Target, acylphosphatase from Lactobacillaceae: MQSINLKVTGTVQGVGFRFSTLQLARKFNLTGFVANESDGSVYIEAQGAEADLEQFATAIKHSPSPFARINQVTINQQPNQPFTNFDIR

Starting nanobody, numbered sequentially rather than by an antibody scheme: QVQLQESGGGLVAAGGSLRLSCAASGNTRNIYEMGWYRQAPGKERELVASIVTLGFTIYADSVKGRFTISRDNAKNTVYLAMASLKPEDTAVYYCAADEFDLKRGITYFGPDYAYWGQGTQVTVSS

Predicted starting complex, target first:
């Protein structure tokens, strides 16, 4: 069980990115959340098996939404969180 | 250093099939993702398909249902089976590979990959 956070910059708000991220997280049985940030980025916390997180991060890197344009994805490990589902915030 | 060698390109009639191969050699221990990009004249390089070590795949919408990516991890080789080819599939196809390690903080810039092949031409005649 690992937990990571991702900050995604680019044209990522208002383009279905959070919804696509939710679908991806459910596919990989991850818990956590995805949120729009005031600086225009999307912030994600995701928790689950290491292999599922690697696949999730790879899919985010290639953009889960056809309307989004990714400039940068920054990924860091974090302490495990008491997540029970995956939400859009 | 990792080197990527593509093969299998060529000329084919519309509706036909081709199979591309890409073998990785050198220090391949940390290669996690391998895939194919293509570039037609005057256009930007675009993702075609990619696959990770555990089998998760990503396809461009324009090739879904027609192209299949697969991987032999023991040989560090990725394959692209292309069926129902169309003239708009004409491009130089590039193999790409990337490393991934969640234990290190990682920053990606767009669809950049650490390693690229030299490309193989696919031409689909009408």
């Amino acid at each position: 069980m690992q937990s990571i956070n991702l900050k995604v910059t680019g044209t990522v708000q208002g383009v279905g990115f959070r919804f696509s991220t939710l679908q991806l997280a459910r596919k990989f049985n991850l818990t956590g959340f995805v949120a729009n940030e005031s600086d225009g980025s999307v912030y994600i916390e995701a928790q689950g098996a290491e292999a599922d997180l690697e696949q999730f991060a790879t899919a985010i890197k290639h953009s889960p939404s056809p309307f989004a344009r990714i400039n940068q994805v920054t990924i860091n490990q974090q302490p495990n969180q008491p997540f029970t589902n995956f939400d859009i915030r | 250093q990792v080197q990527l060698q593509e093969s299998g390109g060529g000329l084919v009639a519309a509706g036909g099939s081709l199979r591309l191969s890409c073998a990785a050699s050198g220090n391949t221990r940390n290669i996690y993702e391998m895939g194919w990009y293509r570039q037609a004249p005057g256009k930007e390089r675009e993702l075609v398909a990619s696959i990770v070590t555990l089998g998760f795949t990503i396809y461009a919408d324009s090739v879904k249902g027609r192209f299949t990516i697969s991987r032999d991890n023991a040989k560090n080789t990725v394959y692209l089976a292309m069926a129902s080819l169309k003239p708009e599939d004409t491009a130089v196809y590039y193999c790409a590979a990337d490393e991934f390690d969640l234990k290190r903080g990682i920053t990606y810039f767009g669809p950049d990959y650490a390693y690229w092949g030299q490309g193989t031409q696919v031409t689909v005649s009408s």

All structures and binding effects described here were computed, and none was measured.

## Candidate 1

L102E/I106P, both in CDR3, heavily underperformed the starting design in silico. No reliable pose emerged. L102 had rested against target E54, where a glutamate would meet a like charge. I106 had formed a backbone hydrogen bond with target I75, and proline lacks the amide hydrogen used in strand pairing. Either change could have been responsible.

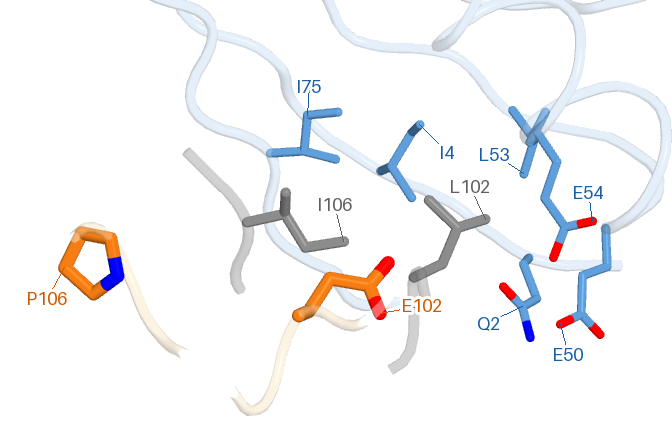
L102E/I106P overlaid on the earlier pose near target E54 and I75, with old side chains gray, new ones orange and target residues blue. The close-ups each come from a single predicted structure, whose polar contacts are dashed; the description keeps to bonds found in a majority of the models.

## Candidate 2

G105E/T107V/F109R, in CDR3, outperformed the starting design by a wide margin in silico and became the baseline. G105 had only grazed the target, whereas E105 lay against target strand residues T74 and N76 and hydrogen-bonded to N76. V107 kept contact with target Q72, and R109 added a hydrogen bond to it. Binder L102 also moved from target E54 to I4. Polar partners probably suited this polar strand face, although no change was isolated.

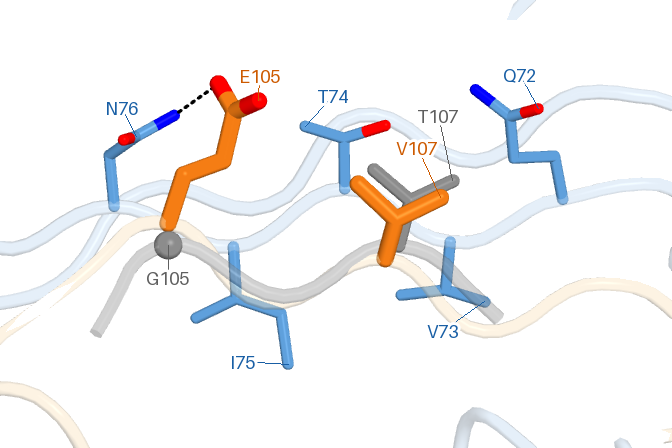
G105E/T107V beside target Q72, T74 and N76.

## Candidate 3

E33Q/E105H/R109L fell far below the baseline in silico. The complex could not be modelled with confidence. In CDR1, E33 had formed a salt bridge with target K61 and a hydrogen bond with H62, and glutamine removed its charge. The other changes replaced the residues that hydrogen-bonded to target N76 and Q72.

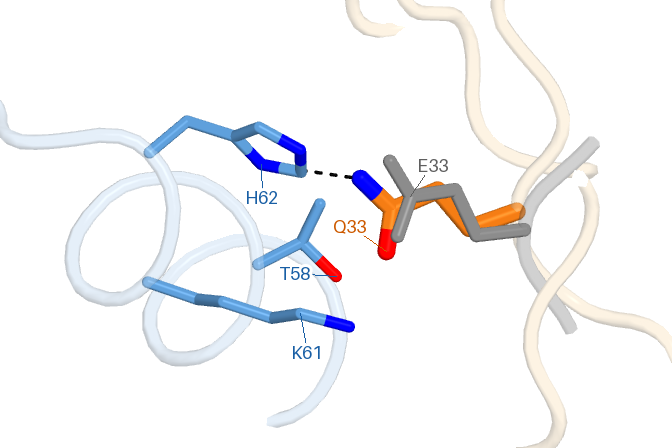
E33Q with target T58, K61 and H62.

## Candidate 4

With F56Y/E105P/I106L, the design underperformed substantially in silico. Y56, in CDR2, retained the phenylalanine's contacts and also reached target K27. P105, however, lost the packing on target T74 and the bond to N76, while L106 kept its backbone bond to I75 without packing on it. A looser grip on the strand was the likely cost.

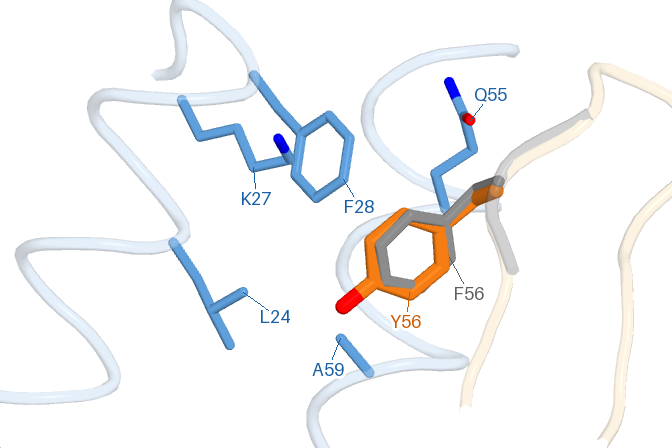
F56Y among target K27, F28, Q55 and A59.

## Candidate 5

S50G/F100Y/E105Q strongly underperformed in silico. Its pose was too uncertain to interpret. S50, in CDR2, had scarcely reached target H62, but F100, in CDR3, had packed on target E54 and A57, where an added hydroxyl might fit poorly. Glutamine could in principle still hydrogen-bond to target N76, so the cause remained unclear.

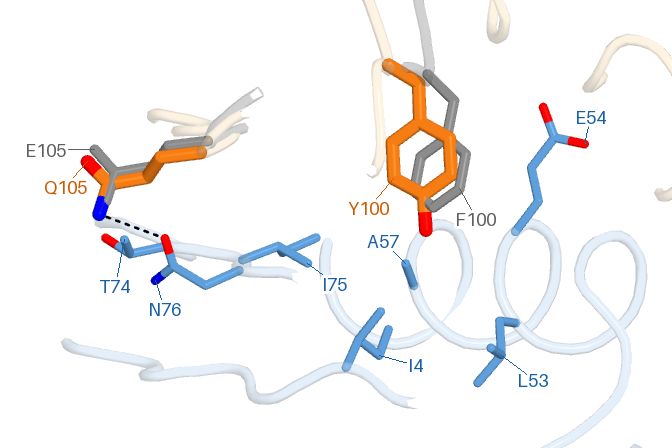
F100Y/E105Q near target E54, A57, T74 and N76.

## Candidate 6

For Y32R/D98Y/F100G, the result in silico was a large drop. R32, in CDR1, gained a salt bridge with target E54 but lost the tyrosine's bond to the Q55 backbone. In CDR3, Y98 gave up the salt bridge to target K61, and G100 left no ring against E54 and A57. The new charge pair apparently could not offset these losses.

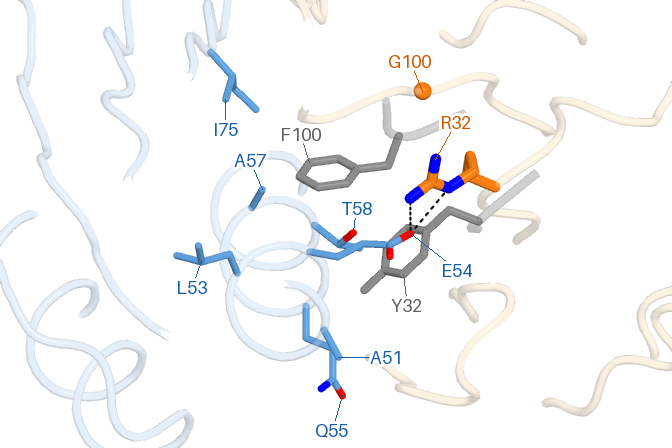
Y32R/F100G facing target E54, Q55 and A57.

## Candidate 7

F56Y/E105A/V107E underperformed the baseline by a large margin in silico. Y56 preserved the contacts at its position, and E107 added a hydrogen bond to target Q72. Alanine at 105 was too short to maintain the contacts with target T74 and N76, a loss shared with candidate 4 and a plausible cause of both results.

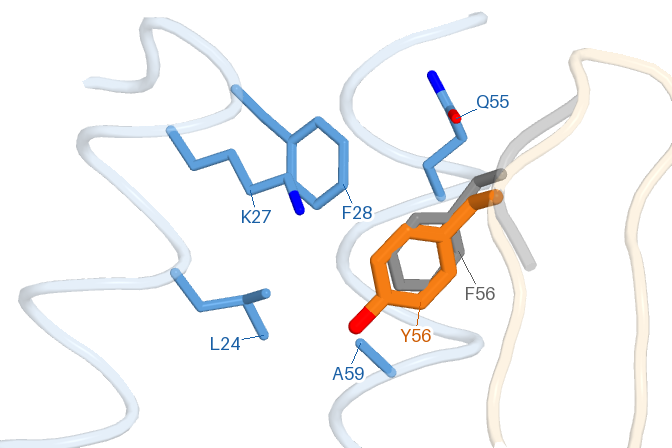
F56Y next to target F28, Q55 and A59.

## Candidate 8

In silico, Y32F/E33I/Y108F performed far worse than the baseline. F32 lost the hydrogen bond to the target Q55 backbone, and I33 lost the polar links to K61 and H62. F108, in CDR3, kept its backbone bond to target V73 but no longer packed on it. The pose shifted, and framework L47 left target H62, suggesting that the replaced polar groups had helped orient the binder.

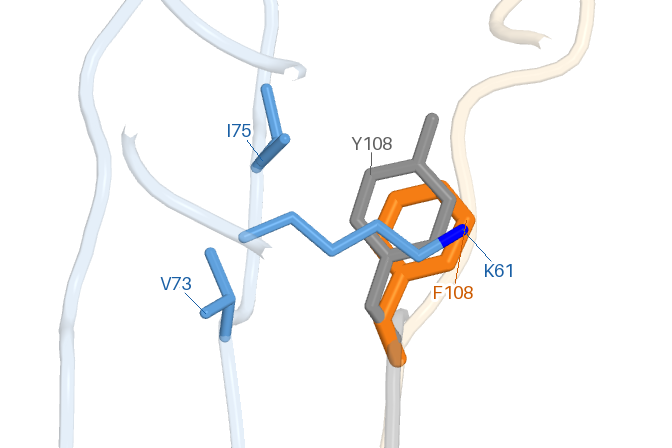
Y108F with target K61, V73 and I75.

## Candidate 9

V52T/L54S/Y108R also underperformed markedly in silico. In CDR2, T52 hardly reached target T58, and S54 made no stable contact. R108 kept the backbone bond to target V73 but lost the ring's packing on K61, V73 and I75, perhaps repelled by the lysine. Binder E105 and R109 lost their hydrogen bonds as well.

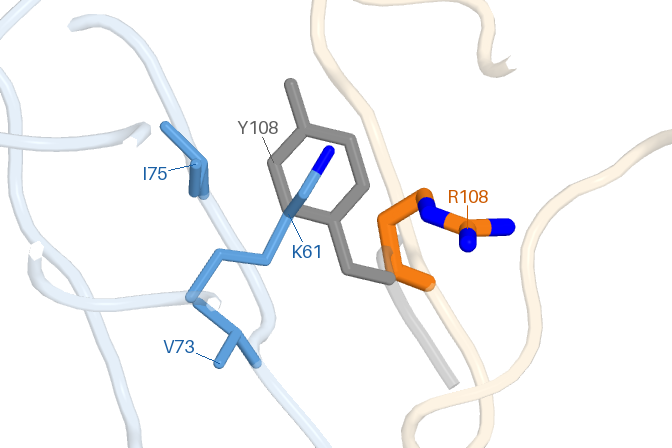
Y108R near target K61, V73 and I75.

## Candidate 10

The pair I58G/D98G underperformed severely in silico. No dependable pose was found. Binder I58, in CDR2, had covered target T58 and H62, and D98 had paired with K61. Removing both side chains probably stripped too much support from the target helix.

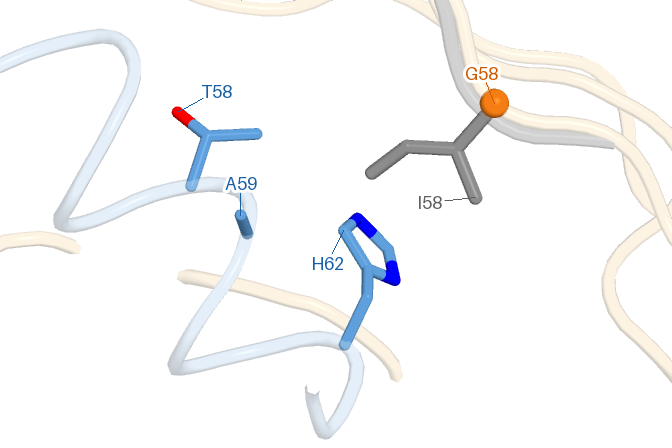
I58G overlaid on the earlier pose at target T58, A59 and H62.

## Candidate 11

Y32L/V52T greatly outperformed the baseline in silico and replaced it. L32 still packed on target E54 but gave up the bond to the Q55 backbone. T52 stayed against target T58, which binder F56 now also contacted. The smaller residue at 32 may have let the loops settle against the helix, but these modest differences did not explain so large a gain.

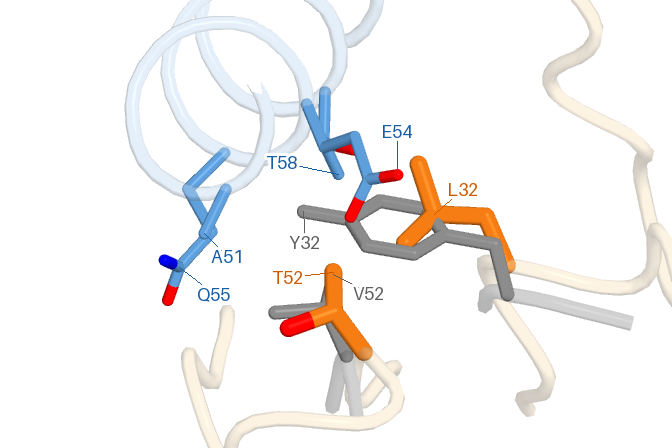
Y32L/V52T beside target E54, Q55 and T58.

## Candidate 12

L32H/I106V/Y113F substantially underperformed the new baseline in silico. H32 added a hydrogen bond to target E54, and V106 kept both backbone pairing and packing with I75. F113, in CDR3, lacked the hydroxyl that had bonded to target H62, and binder L102 lost contact with Q77. These losses may have outweighed the new bond.

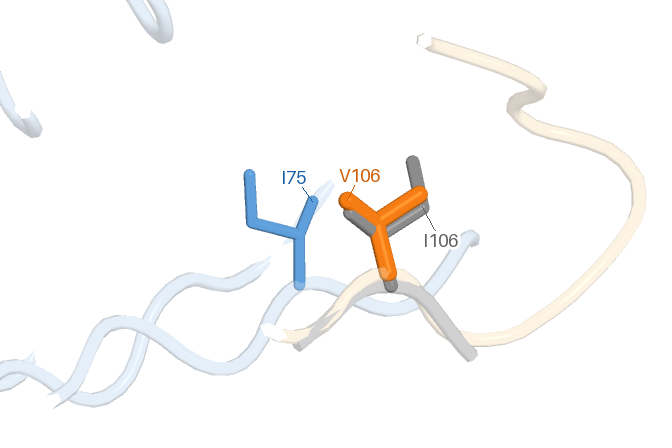
I106V against target I75.

## Candidate 13

E33Q/T53N/I58K produced a steep decline in silico. The model gave no trustworthy pose. Binder T53, in CDR2, had been marginal to the interface. As in candidate 3, Q33 removed a charge partner for target K61, and K58 replaced hydrophobic packing on target T58 and H62 with a positive charge, probably compounding the mismatch.

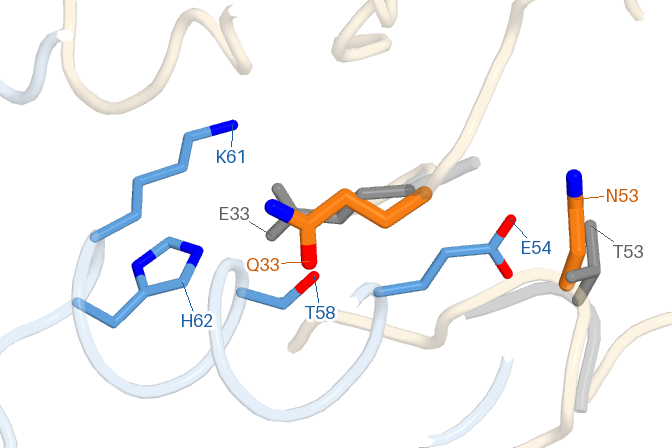
E33Q/T53N overlaid on the earlier pose near target E54, K61 and H62.

## Candidate 14

L32F/L102G underperformed by a wide margin in silico. Its placement on the target was uncertain. Phenylalanine added bulk where L32 had met target E54, and glycine removed the side chain that had packed on I4 and Q77. The two effects could not be separated.

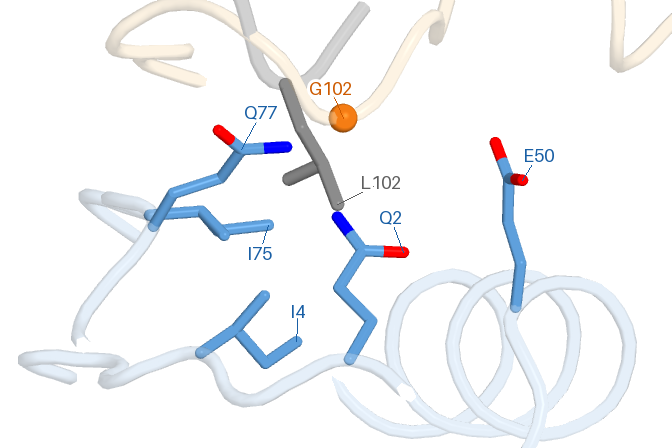
L102G near target I4 and Q77.

## Candidate 15

Relative to the baseline, L32Y/Y108L did far worse in silico. Y32 restored the bond to the target Q55 backbone. L108 retained its backbone bond to target V73 but stopped packing on it, and binder G110 lost its backbone bond to N71. Leucine seemingly supported the strand pairing less well, although the reversion at 32 may also have contributed.

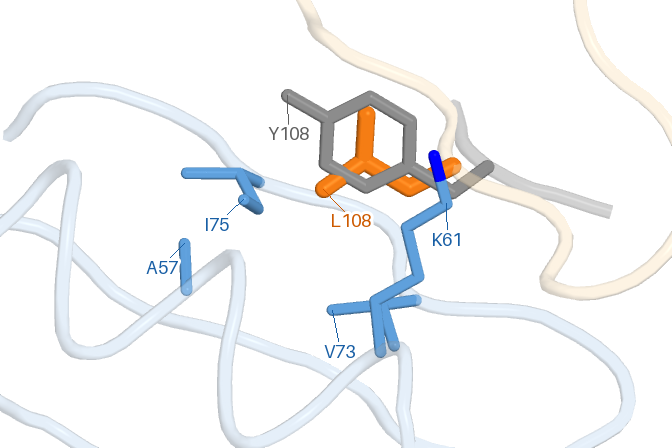
Y108L among target A57, K61, V73 and I75.

## Candidate 16

L54F/I58V/L102F heavily underperformed in silico. Binder F54 added target Q55 to its contact with A51, and F102 spread over I4, E50, L53 and E54 while leaving Q77. The shorter V58 kept target H62 but lost T58. Broader aromatic contact brought no net benefit, possibly because the ring at 102 lay against acidic residues.

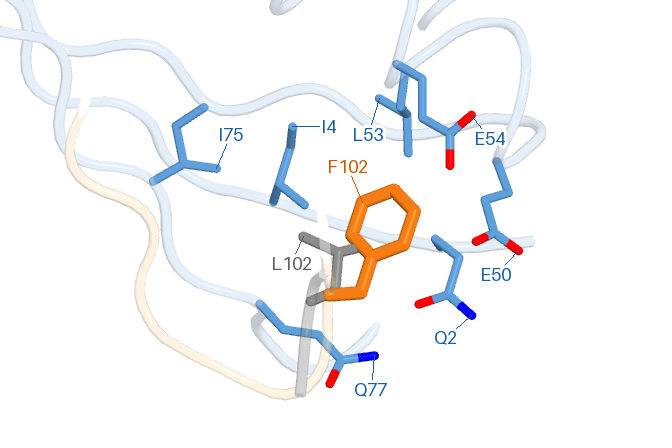
L102F with target I4, E50, L53, E54 and Q77.

## Candidate 17

The CDR3 combination D98N/I106D/Y113F lagged far behind the baseline in silico. No pose was predicted with confidence. N98 removed a charge facing target K61, F113 removed the hydroxyl serving H62, and D106 placed a carboxylate where isoleucine had packed on hydrophobic I75. Each was a plausible liability.

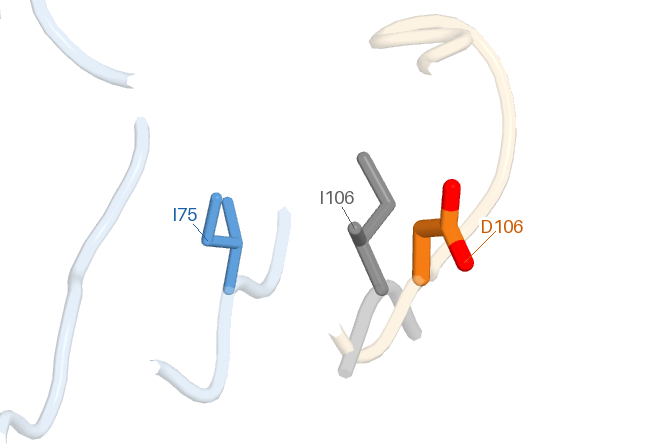
I106D at target I75.

## Candidate 18

L54G/F56Y/P111G outperformed the baseline in silico, by less than the earlier gains, and was carried forward. G54 gave up contact with target A51, and Y56 kept the packing on F28, Q55, T58 and A59. Position 111, in CDR3, had no stable contact before or after. The contacts did not explain the gain, although glycine may have eased loop strain. F56Y was therefore unlikely to have caused the declines of candidates 4 and 7 by itself.

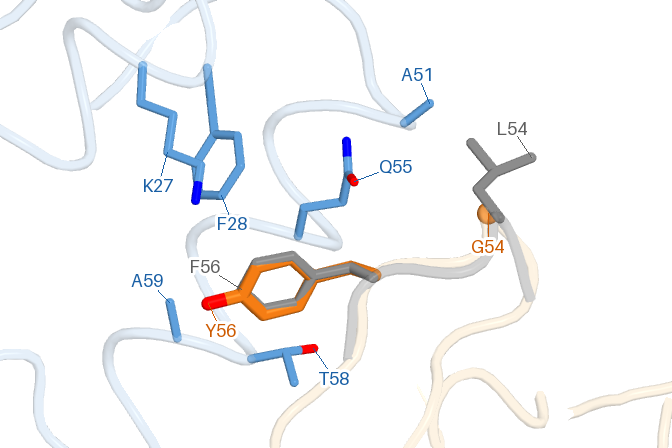
F56Y/L54G near target F28, A51, Q55, T58 and A59.

## Final design and target preferences

Candidate 18 was the best design overall. It carried Y32L/V52T/L54G/F56Y/G105E/T107V/F109R/P111G, far outperformed the start in silico and had a confidently predicted interface.

Final sequence: QVQLQESGGGLVAAGGSLRLSCAASGNTRNILEMGWYRQAPGKERELVASITTGGYTIYADSVKGRFTISRDNAKNTVYLAMASLKPEDTAVYYCAADEFDLKREIVYRGGDYAYWGQGTQVTVSS

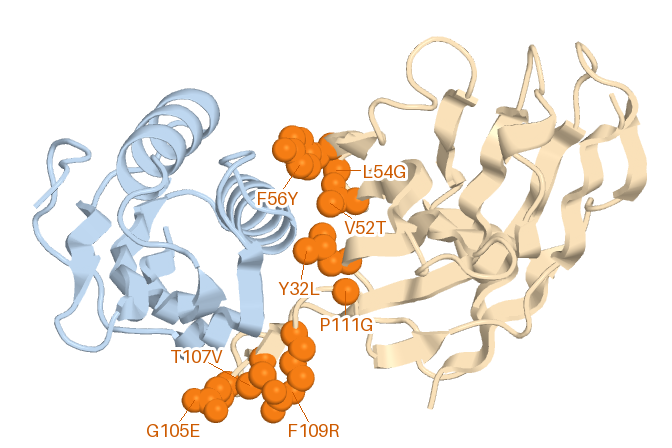
The final complex, with the target pale blue, the binder pale orange and side chains differing from the start as orange spheres.

The predictions favored a binder that engaged a helix and a strand together. At the helix, acidic binder residues E33 and D98 paired with target K61, while E33 and the Y113 hydroxyl hydrogen-bonded to target H62. Binder L32, T52, I58, F100 and an aromatic ring at 56 supplied the surrounding packing.

At the strand, binder I106, Y108 and G110 formed backbone bonds with target I75, V73 and N71. The preferred side chains were a branched hydrophobe at 106, tyrosine at 108, leucine at 102, and long polar residues, E105 and R109, reaching target N76 and Q72.

Because changes were always combined, these preferences remained inferences. The predictions disfavored candidates that neutralized binder positions 33 or 98, replaced E105 or Y108, put proline or a charge at 106, or reduced 58, 100 or 102 to glycine. Extra hydrogen bonds or bulk did not compensate where established contacts were lost.